# Substitutions in a nanobody designed against a DUF5615 protein

The target is a DUF5615 domain-containing protein from a Poribacteria bacterium. The site combines a largely hydrophobic helical surface with a strand and the C-terminal tail.

Target sequence: MRPRFLLDEDMDPEVRVHLQKKQPKIEVLVIGDPGVPPKSTPDPIILEWIERNNYILVTNNRKTMPGHFENHLKTGGHVPGILIFRKKYAIRPILEMLEIIWAASDAEEYRNKIEYLPL

Starting nanobody (VHH): QVQLVESGGGLVQPRGSLRLSCAASGFDIRYAAMSWYRQAPGKEREMVSTIILIIGSTNYSDSVKGRFTISRDNAKNTVYLHMNSLKPEDTAVYYCNAYRPSGNPWGQGTQVTVSS

Computed backbone of the complex, before any changes:
């Protein structure tokens, strides 16, 4: 199963536009879209949403997301996956990293994990 | 110029071991997914192992799990396939491939033959 991405509020929304232009089959949602958590949704609620909907969260939130992730698992939840960029990158490196992950991995590989990009 | 060059193939006895190398040039393997494929005579090319260096993830086909290990040396821009407990059905041409947004090069292949 191919990874499905939810872009957190702190991600440049142009990332989705460019990813889908290059590969229309990539499933990408953005915080604030209809049917997706609205902007300013607390991280614990976002984690519940991705659990129910089977999306991998993509975010720059290196500071507080790891703590929320651990709390979510501790209370019996599961996480489809979280990808955290180690710093703020220009859009092109982000696109390249996400395309490689989508094309070359199975979504299950990210279950209950945070992956910091790049390694 | 983007290029992959495999080496290390040869003739080996059953239960023997072999290490294949894939040296990359023209791009940085840390920003690619690197794979080994193989093709036996009369069969389709099949995936053997993949490493996604961005995250350090590795994956193996069921037929090689526990016997083969993919690894890398970032300083040499090279990936390896360590093959142990070799069987006659492992006989094939082994190809290195890179997945990159800018192009997906293949190596020319290296022959591995497992026979007594």
């Amino acid at each position: 199963m191919r990874p499905r991405f939810l872009l957190d509020e702190d991600m440049d929304p142009e990332v989705r536009v460019h990813l889908q232009k290059k590969q229309p089959k990539i499933e990408v949602l953005v915080i604030g879209d209809p049917g997706v958590p609205p902007k300013s949704t607390p991280d614990p609620i976002i984690l519940e949403w991705i659990e129910r909907n089977n999306y991998i969260l993509v975010t720059n939130n290196r500071k507080t997301m790891p703590g929320h992730f651990e709390n979510h698992l501790k209370t019996g939840g599961h996480v489809p996956g979280i990808l955290i960029f180690r710093k703020k990158y220009a859009i092109r490196p982000i696109l390249e990293m996400l395309e490689i992950i989508w094309a070359a991995s199975d979504a299950e590989e990210y279950r209950n994990k945070i992956e910091y990009l790049p390694l | 110029q983007v290029q992959l060059v495999e080496s290390g193939g040869g003739l080996v006895q059953p239960r023997g071991s072999l290490r294949l190398s894939c040296a990359a040039s023209g791009f940085d393997i840390r920003y690619a997914a690197m794979s080994w494929y193989r093709q036996a005579p009369g069969k389709e090319r099949e995936m053997v192992s993949t490493i996604i260096l961005i995250i350090g993830s590795t994956n193996y086909s069921d037929s090689v799990k526990g016997r083969f290990t993919i690894s890398r040396d970032n300083a040499k821009n090279t990936v390896y396939l360590h093959m142990n407990s070799l069987k006659p059905e492992d006989t094939a041409v082994y190809y290195c491939n890179a997945y990159r947004p800018s192009g997906n090069p293949w190596g020319q292949g290296t022959q591995v033959t497992v026979s007594s």

Both chains are numbered sequentially, not by an antibody scheme. All structures and binding changes are computed predictions, not laboratory measurements.

Initially, the binder's CDR2 spans target residues from M97 to L119. In CDR3, binder Y99 hydrogen-bonds to target E99 and rests on target I100 and A103, with binder P101 nearby. Each mutant is built on and compared with the parent sequence, the best design so far, and only substitutions that improve the prediction are retained.

## 1. I54W

Binder I54, in CDR2, lies against target M97, I100, L117 and P118, and its backbone hydrogen-bonds to that of L119. According to the model, I54W likely diminishes binding. No reliable pose emerges; the indole may be too large for this hydrophobic patch.

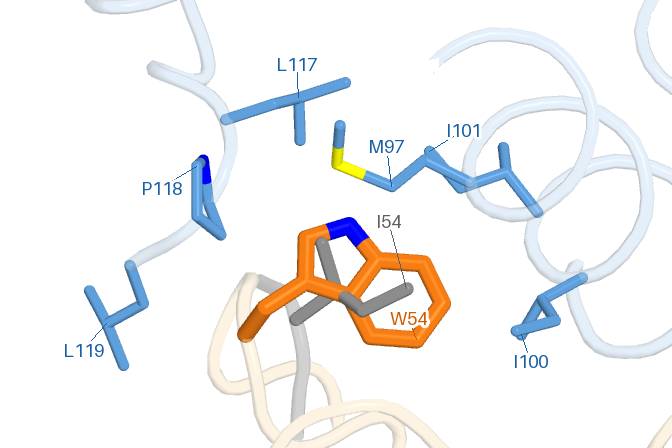
I54W overlaid on the parent pose, with the old side chain gray, the new one orange, and target residues including M97, I100 and L117 blue. Each close-up shows one of several predicted models, with close polar atoms joined by dashes; the description keeps to bonds found in a majority of the models.

## 2. I54Y

Tyrosine replaces the same isoleucine, beside target M97, I100 and L117. This mutant is predicted to bind the target worse. Its placement is uncertain, but burying a hydroxyl among nonpolar side chains could be costly.

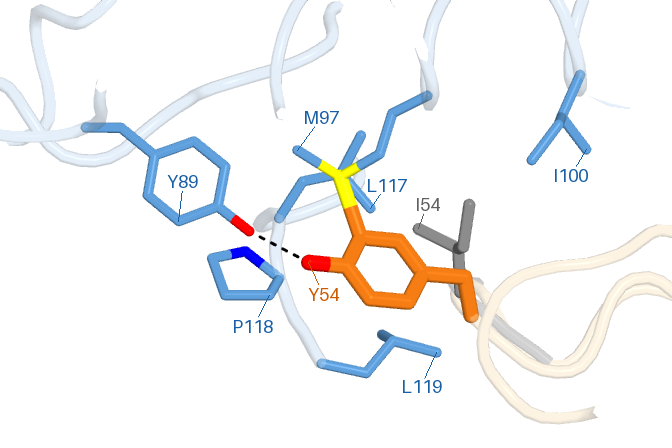
I54Y with target M97, I100, L117 and P118.

## 3. P101Y

Binder P101 touches target E96, E99 and I100, and its backbone hydrogen-bonds to K22. The expected effect of P101Y is to reduce binding. The new contacts are unresolved; CDR3 may depend on proline's compact, rigid ring.

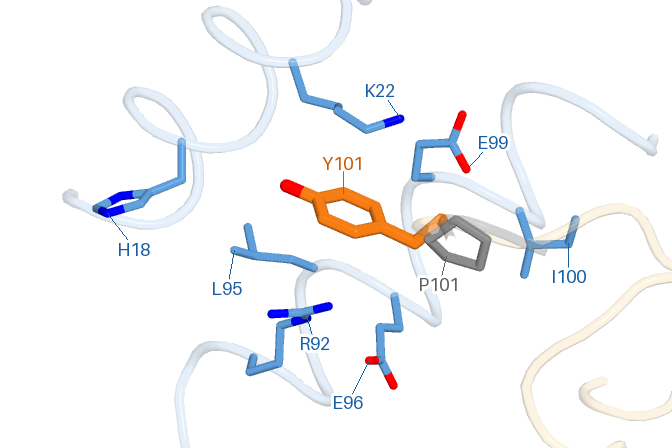
P101Y with target K22, E96, E99 and I100.

## 4. L53A/I55F/P101S

Binder L53 grazes target L119, binder I55 meets target Y110, and binder P101 sits on the helix near target I100. The model suggests that L53A/I55F/P101S greatly weakens binding. It offers no dependable pose, and the loss cannot be assigned to any one substitution.

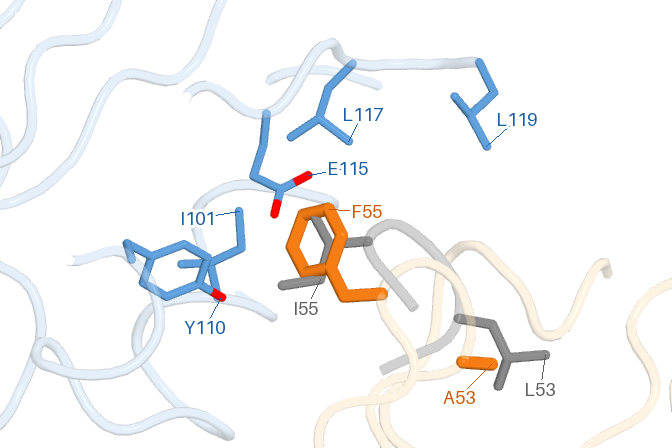
L53A and I55F with target Y110, L117 and L119.

## 5. A32E

Binder A32, in CDR1, makes only glancing contact with target I100. The A32E mutant is predicted to bind far worse. Its geometry is undetermined, but a longer, charged side chain plausibly fits poorly beside a nonpolar residue on an acidic helix.

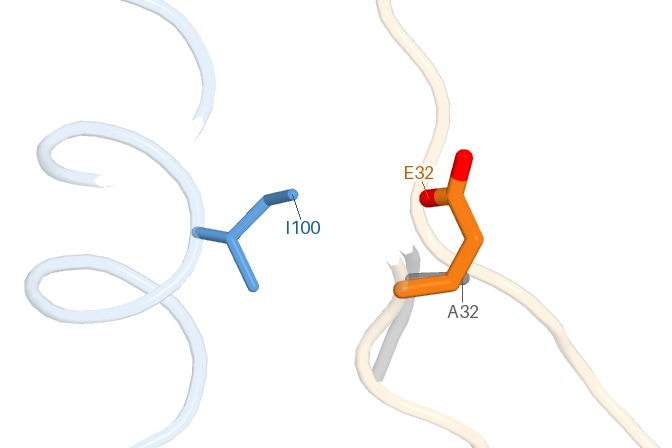
A32E overlaid on the parent pose, with target I100.

## 6. S57K

Binder S57, in CDR2, hydrogen-bonds to target E109. Relative to the parent sequence, S57K lowers predicted binding. Although lysine could in principle form a salt bridge with glutamate, no credible pose supports one. The cost of desolvating its charge may outweigh the attraction.

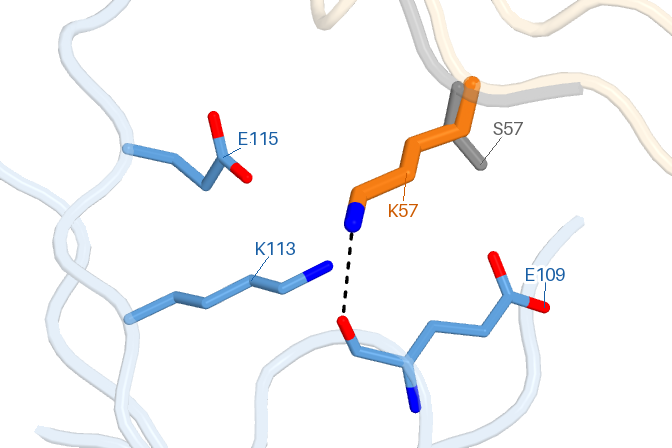
S57K with target E109, K113 and E115.

## 7. I54L/S57R/P101A

These substitutions alter binder I54 on the hydrophobic patch, S57 at target E109, and binder P101 near target E96. By the model's account, they likely diminish binding. The complex is poorly defined. The result echoes S57K, although arginine's own contribution is not isolated.

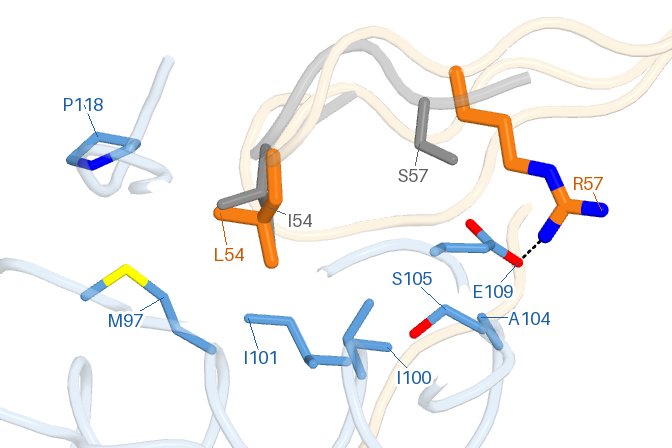
I54L and S57R with target M97, I100 and E109.

## 8. L53V/I54F/S57T

Within CDR2, L53 brushes target L119, I54 occupies the hydrophobic patch, and S57 bonds to target E109. The triple mutant is predicted to bind better and becomes the parent sequence.

Binder F54 contacts target M97, I100, I101 and L117, giving up P118 and the L119 backbone bond. Binder T57 leans on target E109 and Y110, while V53 has no persistent partner. Elsewhere, binder I52 trades target S105 for I101, binder I55 reaches target L117, and binder P101 loses target K22 and E99. A phenyl ring may fill the patch well, but the gain belongs to the substitutions jointly.

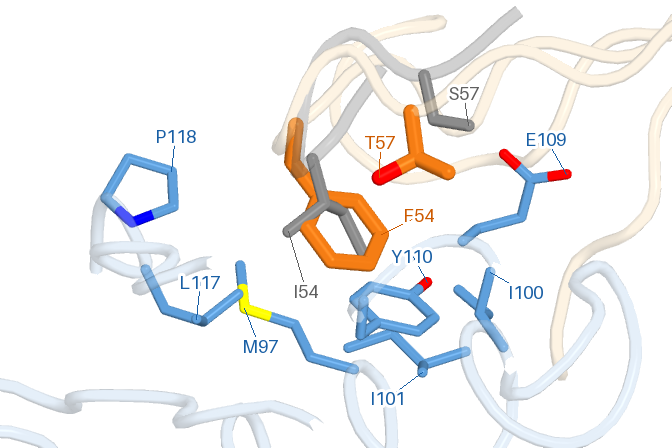
I54F and S57T with target M97, I101, E109 and Y110.

## 9. T57E

Binder T57 rests against target E109 and Y110. The computed effect of T57E is a large drop in binding. No trustworthy pose is obtained, though repulsion from target E109 is a reasonable explanation.

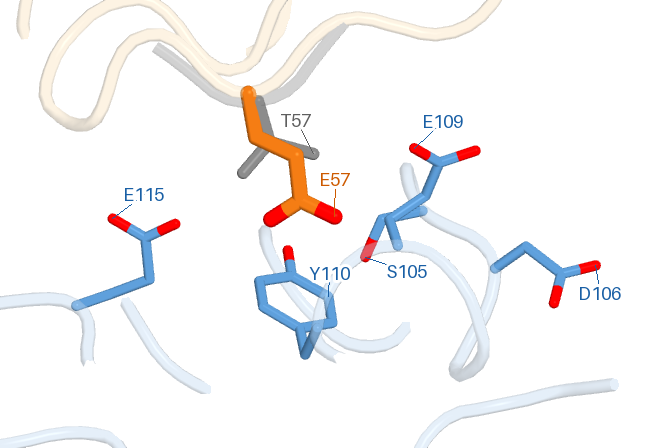
T57E overlaid on the parent pose, with target D106, E109 and E115.

## 10. I52R

Binder I52, in CDR2, contacts target I101 and A104. The model indicates that I52R likely weakens binding sharply. The mutant cannot be placed reliably; arginine may be too long for the space against the helix.

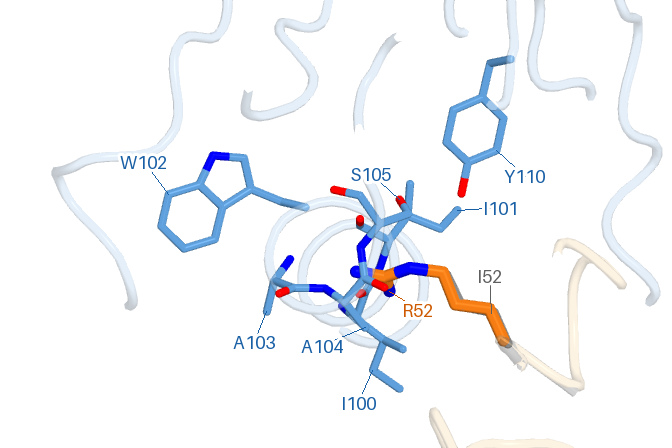
I52R overlaid on the parent pose, with target I101, A104 and S105.

## 11. F54P/N59A/Y99F

Binder F54 fills the hydrophobic patch, N59 skims target E109, and binder Y99 bonds to target E99 while touching I100 and A103. This mutant is expected to bind much worse. Its contacts are unknown. Proline removes the aromatic ring and a backbone NH, and phenylalanine lacks tyrosine's hydroxyl, but the individual effects cannot be separated.

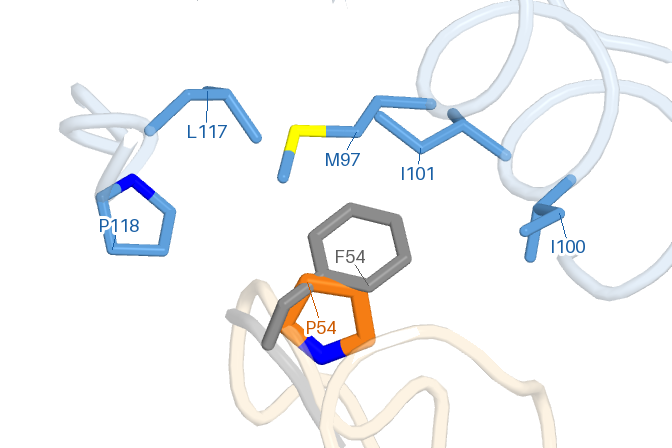
F54P overlaid on the parent pose, with target M97, I100, I101 and L117.

## 12. I52N

Asparagine replaces binder I52, which faces target I101 and A104. The effect on modelled binding is a steep reduction, with no clear pose. Since the side chains are similar in size, the amide's polarity or the loss of β-branching is a likelier cause than bulk.

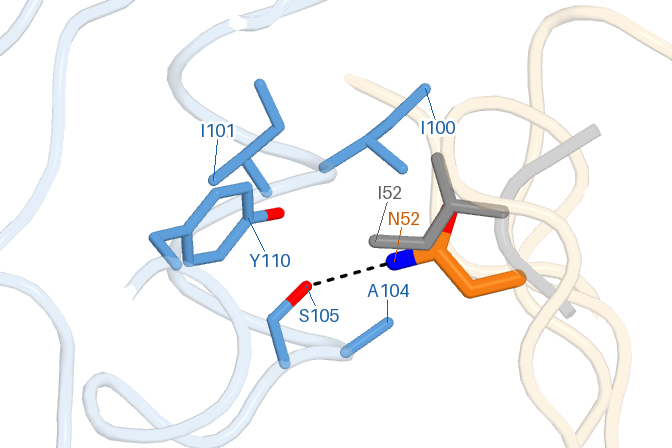
I52N with target I101, A104 and Y110.

## 13. I52R/F54Y/T57V

Binder I52 and F54 both touch target I101, while binder T57 adjoins target E109 and Y110. According to the model, these substitutions greatly diminish binding. No convincing complex results. I52R is similarly damaging alone, so little can be inferred about its companions.

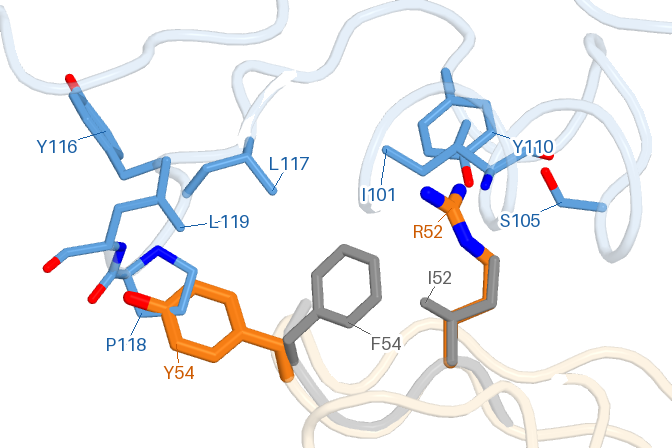
I52R and F54Y overlaid on the parent pose, with target I101, Y110 and L117.

## 14. G103D

Binder G103, in CDR3, has no lasting contact with the target. The G103D mutant is predicted to bind better, and the substitution joins the parent sequence. Aspartate finds no stable partner either, so its contacts do not explain the gain.

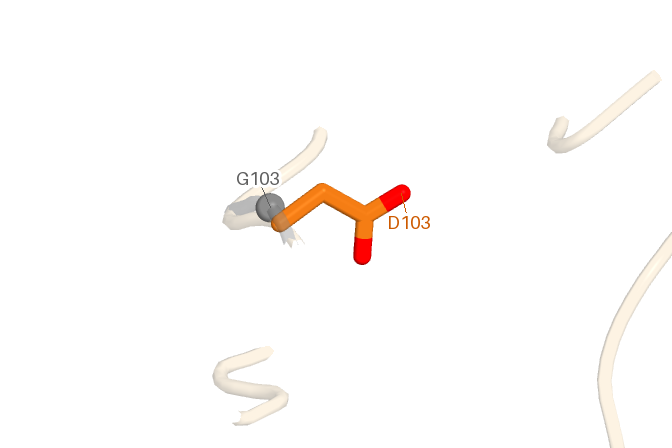
G103D, with no target residue near enough to be drawn.

## 15. T57F

In the current parent sequence, T57 lies against target E109. T57F does essentially nothing to predicted binding and is not retained. The ring touches target S105 and E109, while binder N59 loses the hydrogen bond and packing it now has with E109. These changes may cancel.

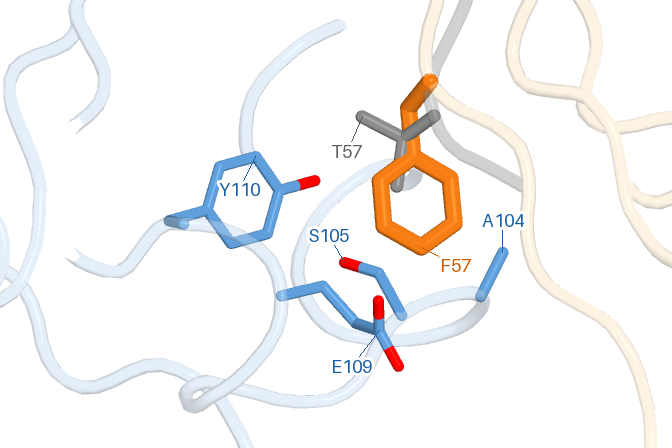
T57F with target A104, S105, E109 and Y110.

## 16. A33V

Binder A33, in CDR1, just reaches target I100 and A104. The model suggests that A33V strongly diminishes binding. Valine's contact remains marginal, and binder Y31 gains target M97, but binder N59 and Y99 lose their hydrogen bonds to target E109 and E99, respectively. The added bulk may unsettle the surrounding interface.

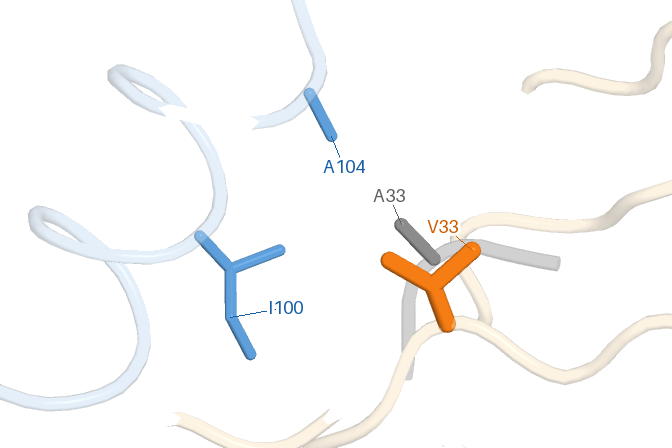
A33V with target I100 and A104.

## 17. V53L/F54I/I55L

Binder V53 has no regular partner, F54 covers the hydrophobic patch, and I55 now meets target E115 and L117. The mutant, which restores the starting residues at 53 and 54, is predicted to bind far worse. Its pose is unresolved. Losing the phenyl ring may matter, but so may either leucine.

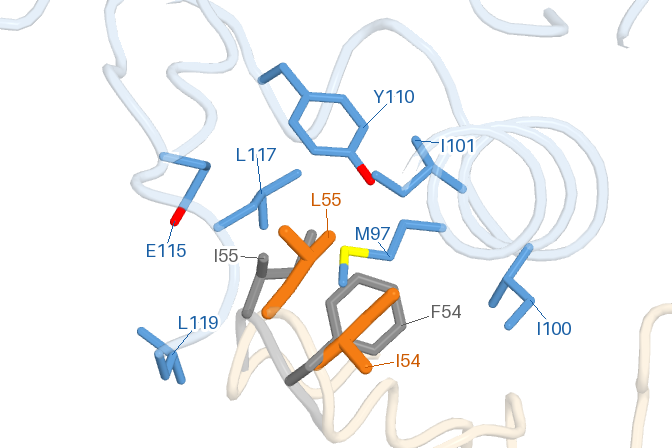
F54I and I55L with target M97, I101, E115 and L117.

## 18. I52R

Arginine again replaces binder I52 at target I101 and A104, this time alongside binder D103. Its computed effect is once more a severe loss of binding, without a settled pose. The CDR3 substitution apparently does not offset arginine's poor fit.

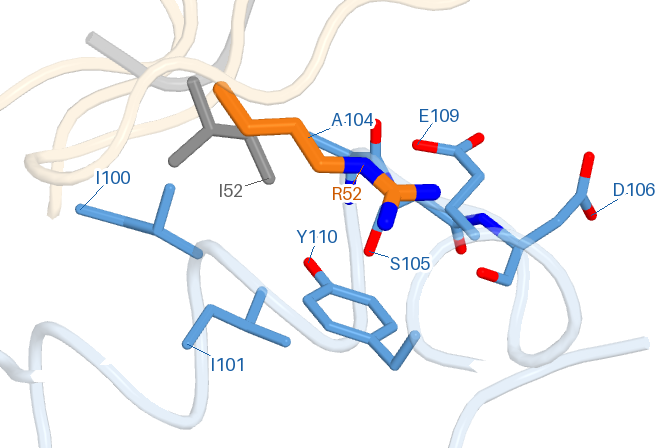
I52R overlaid on the parent pose, with target I101, A104 and E109.

## 19. I52T

Threonine replaces binder I52, still against target I101 and A104. According to the model, I52T likely enhances binding, and it is retained.

The pose shifts, and T52 touches and hydrogen-bonds to target E109. Binder R30 reaches target L119, while binder Y31 contacts target M97 and bonds to the L119 backbone. Binder F54 loses target I100, and binder N59 loses target E109. Unlike arginine or asparagine, threonine keeps isoleucine's β-branching and adds a short-reaching hydroxyl, which may permit this rearrangement.

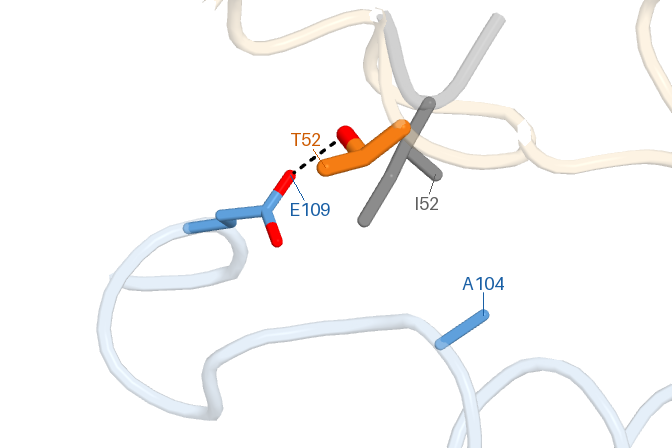
I52T, with the old binder overlaid on the new pose beside target A104 and E109.

## The resulting design and the target's preferences

The best design carries I52T/L53V/I54F/S57T/G103D. Its predicted binding is far better than that of the start, and its interface is modelled with moderate confidence.

Final sequence: QVQLVESGGGLVQPRGSLRLSCAASGFDIRYAAMSWYRQAPGKEREMVSTITVFIGTTNYSDSVKGRFTISRDNAKNTVYLHMNSLKPEDTAVYYCNAYRPSDNPWGQGTQVTVSS

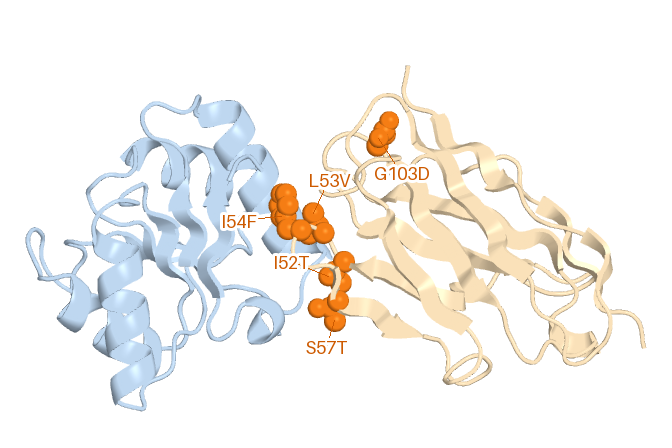
The whole final complex, with the target pale blue, the binder pale orange, and side chains that differ from the start as orange spheres.

The predictions favor a hydrophobic center in CDR2. Binder F54 covers target M97, I101, L117 and L119; binder V53 meets target I100 and A104; and binder I55 lies along target E109, Y110 and E115. The support for F54 and V53 comes only from combined substitutions.

Beside this center, target E109 appears well served by small, neutral hydroxyl side chains at binder positions 52 and 57, although 57 also tolerates phenylalanine. On the flanks, binder R30 and Y31 engage the target's C-terminus, while aromatic Y99 and compact P101 of the binder cover the helix around target I100. Binder D103 is favored without an evident contact.

The predictions argue against arginine or asparagine at binder position 52, tryptophan or tyrosine at 54, either charge at 57, tyrosine at 101, and replacing the small CDR1 alanines with glutamate at 32 or valine at 33.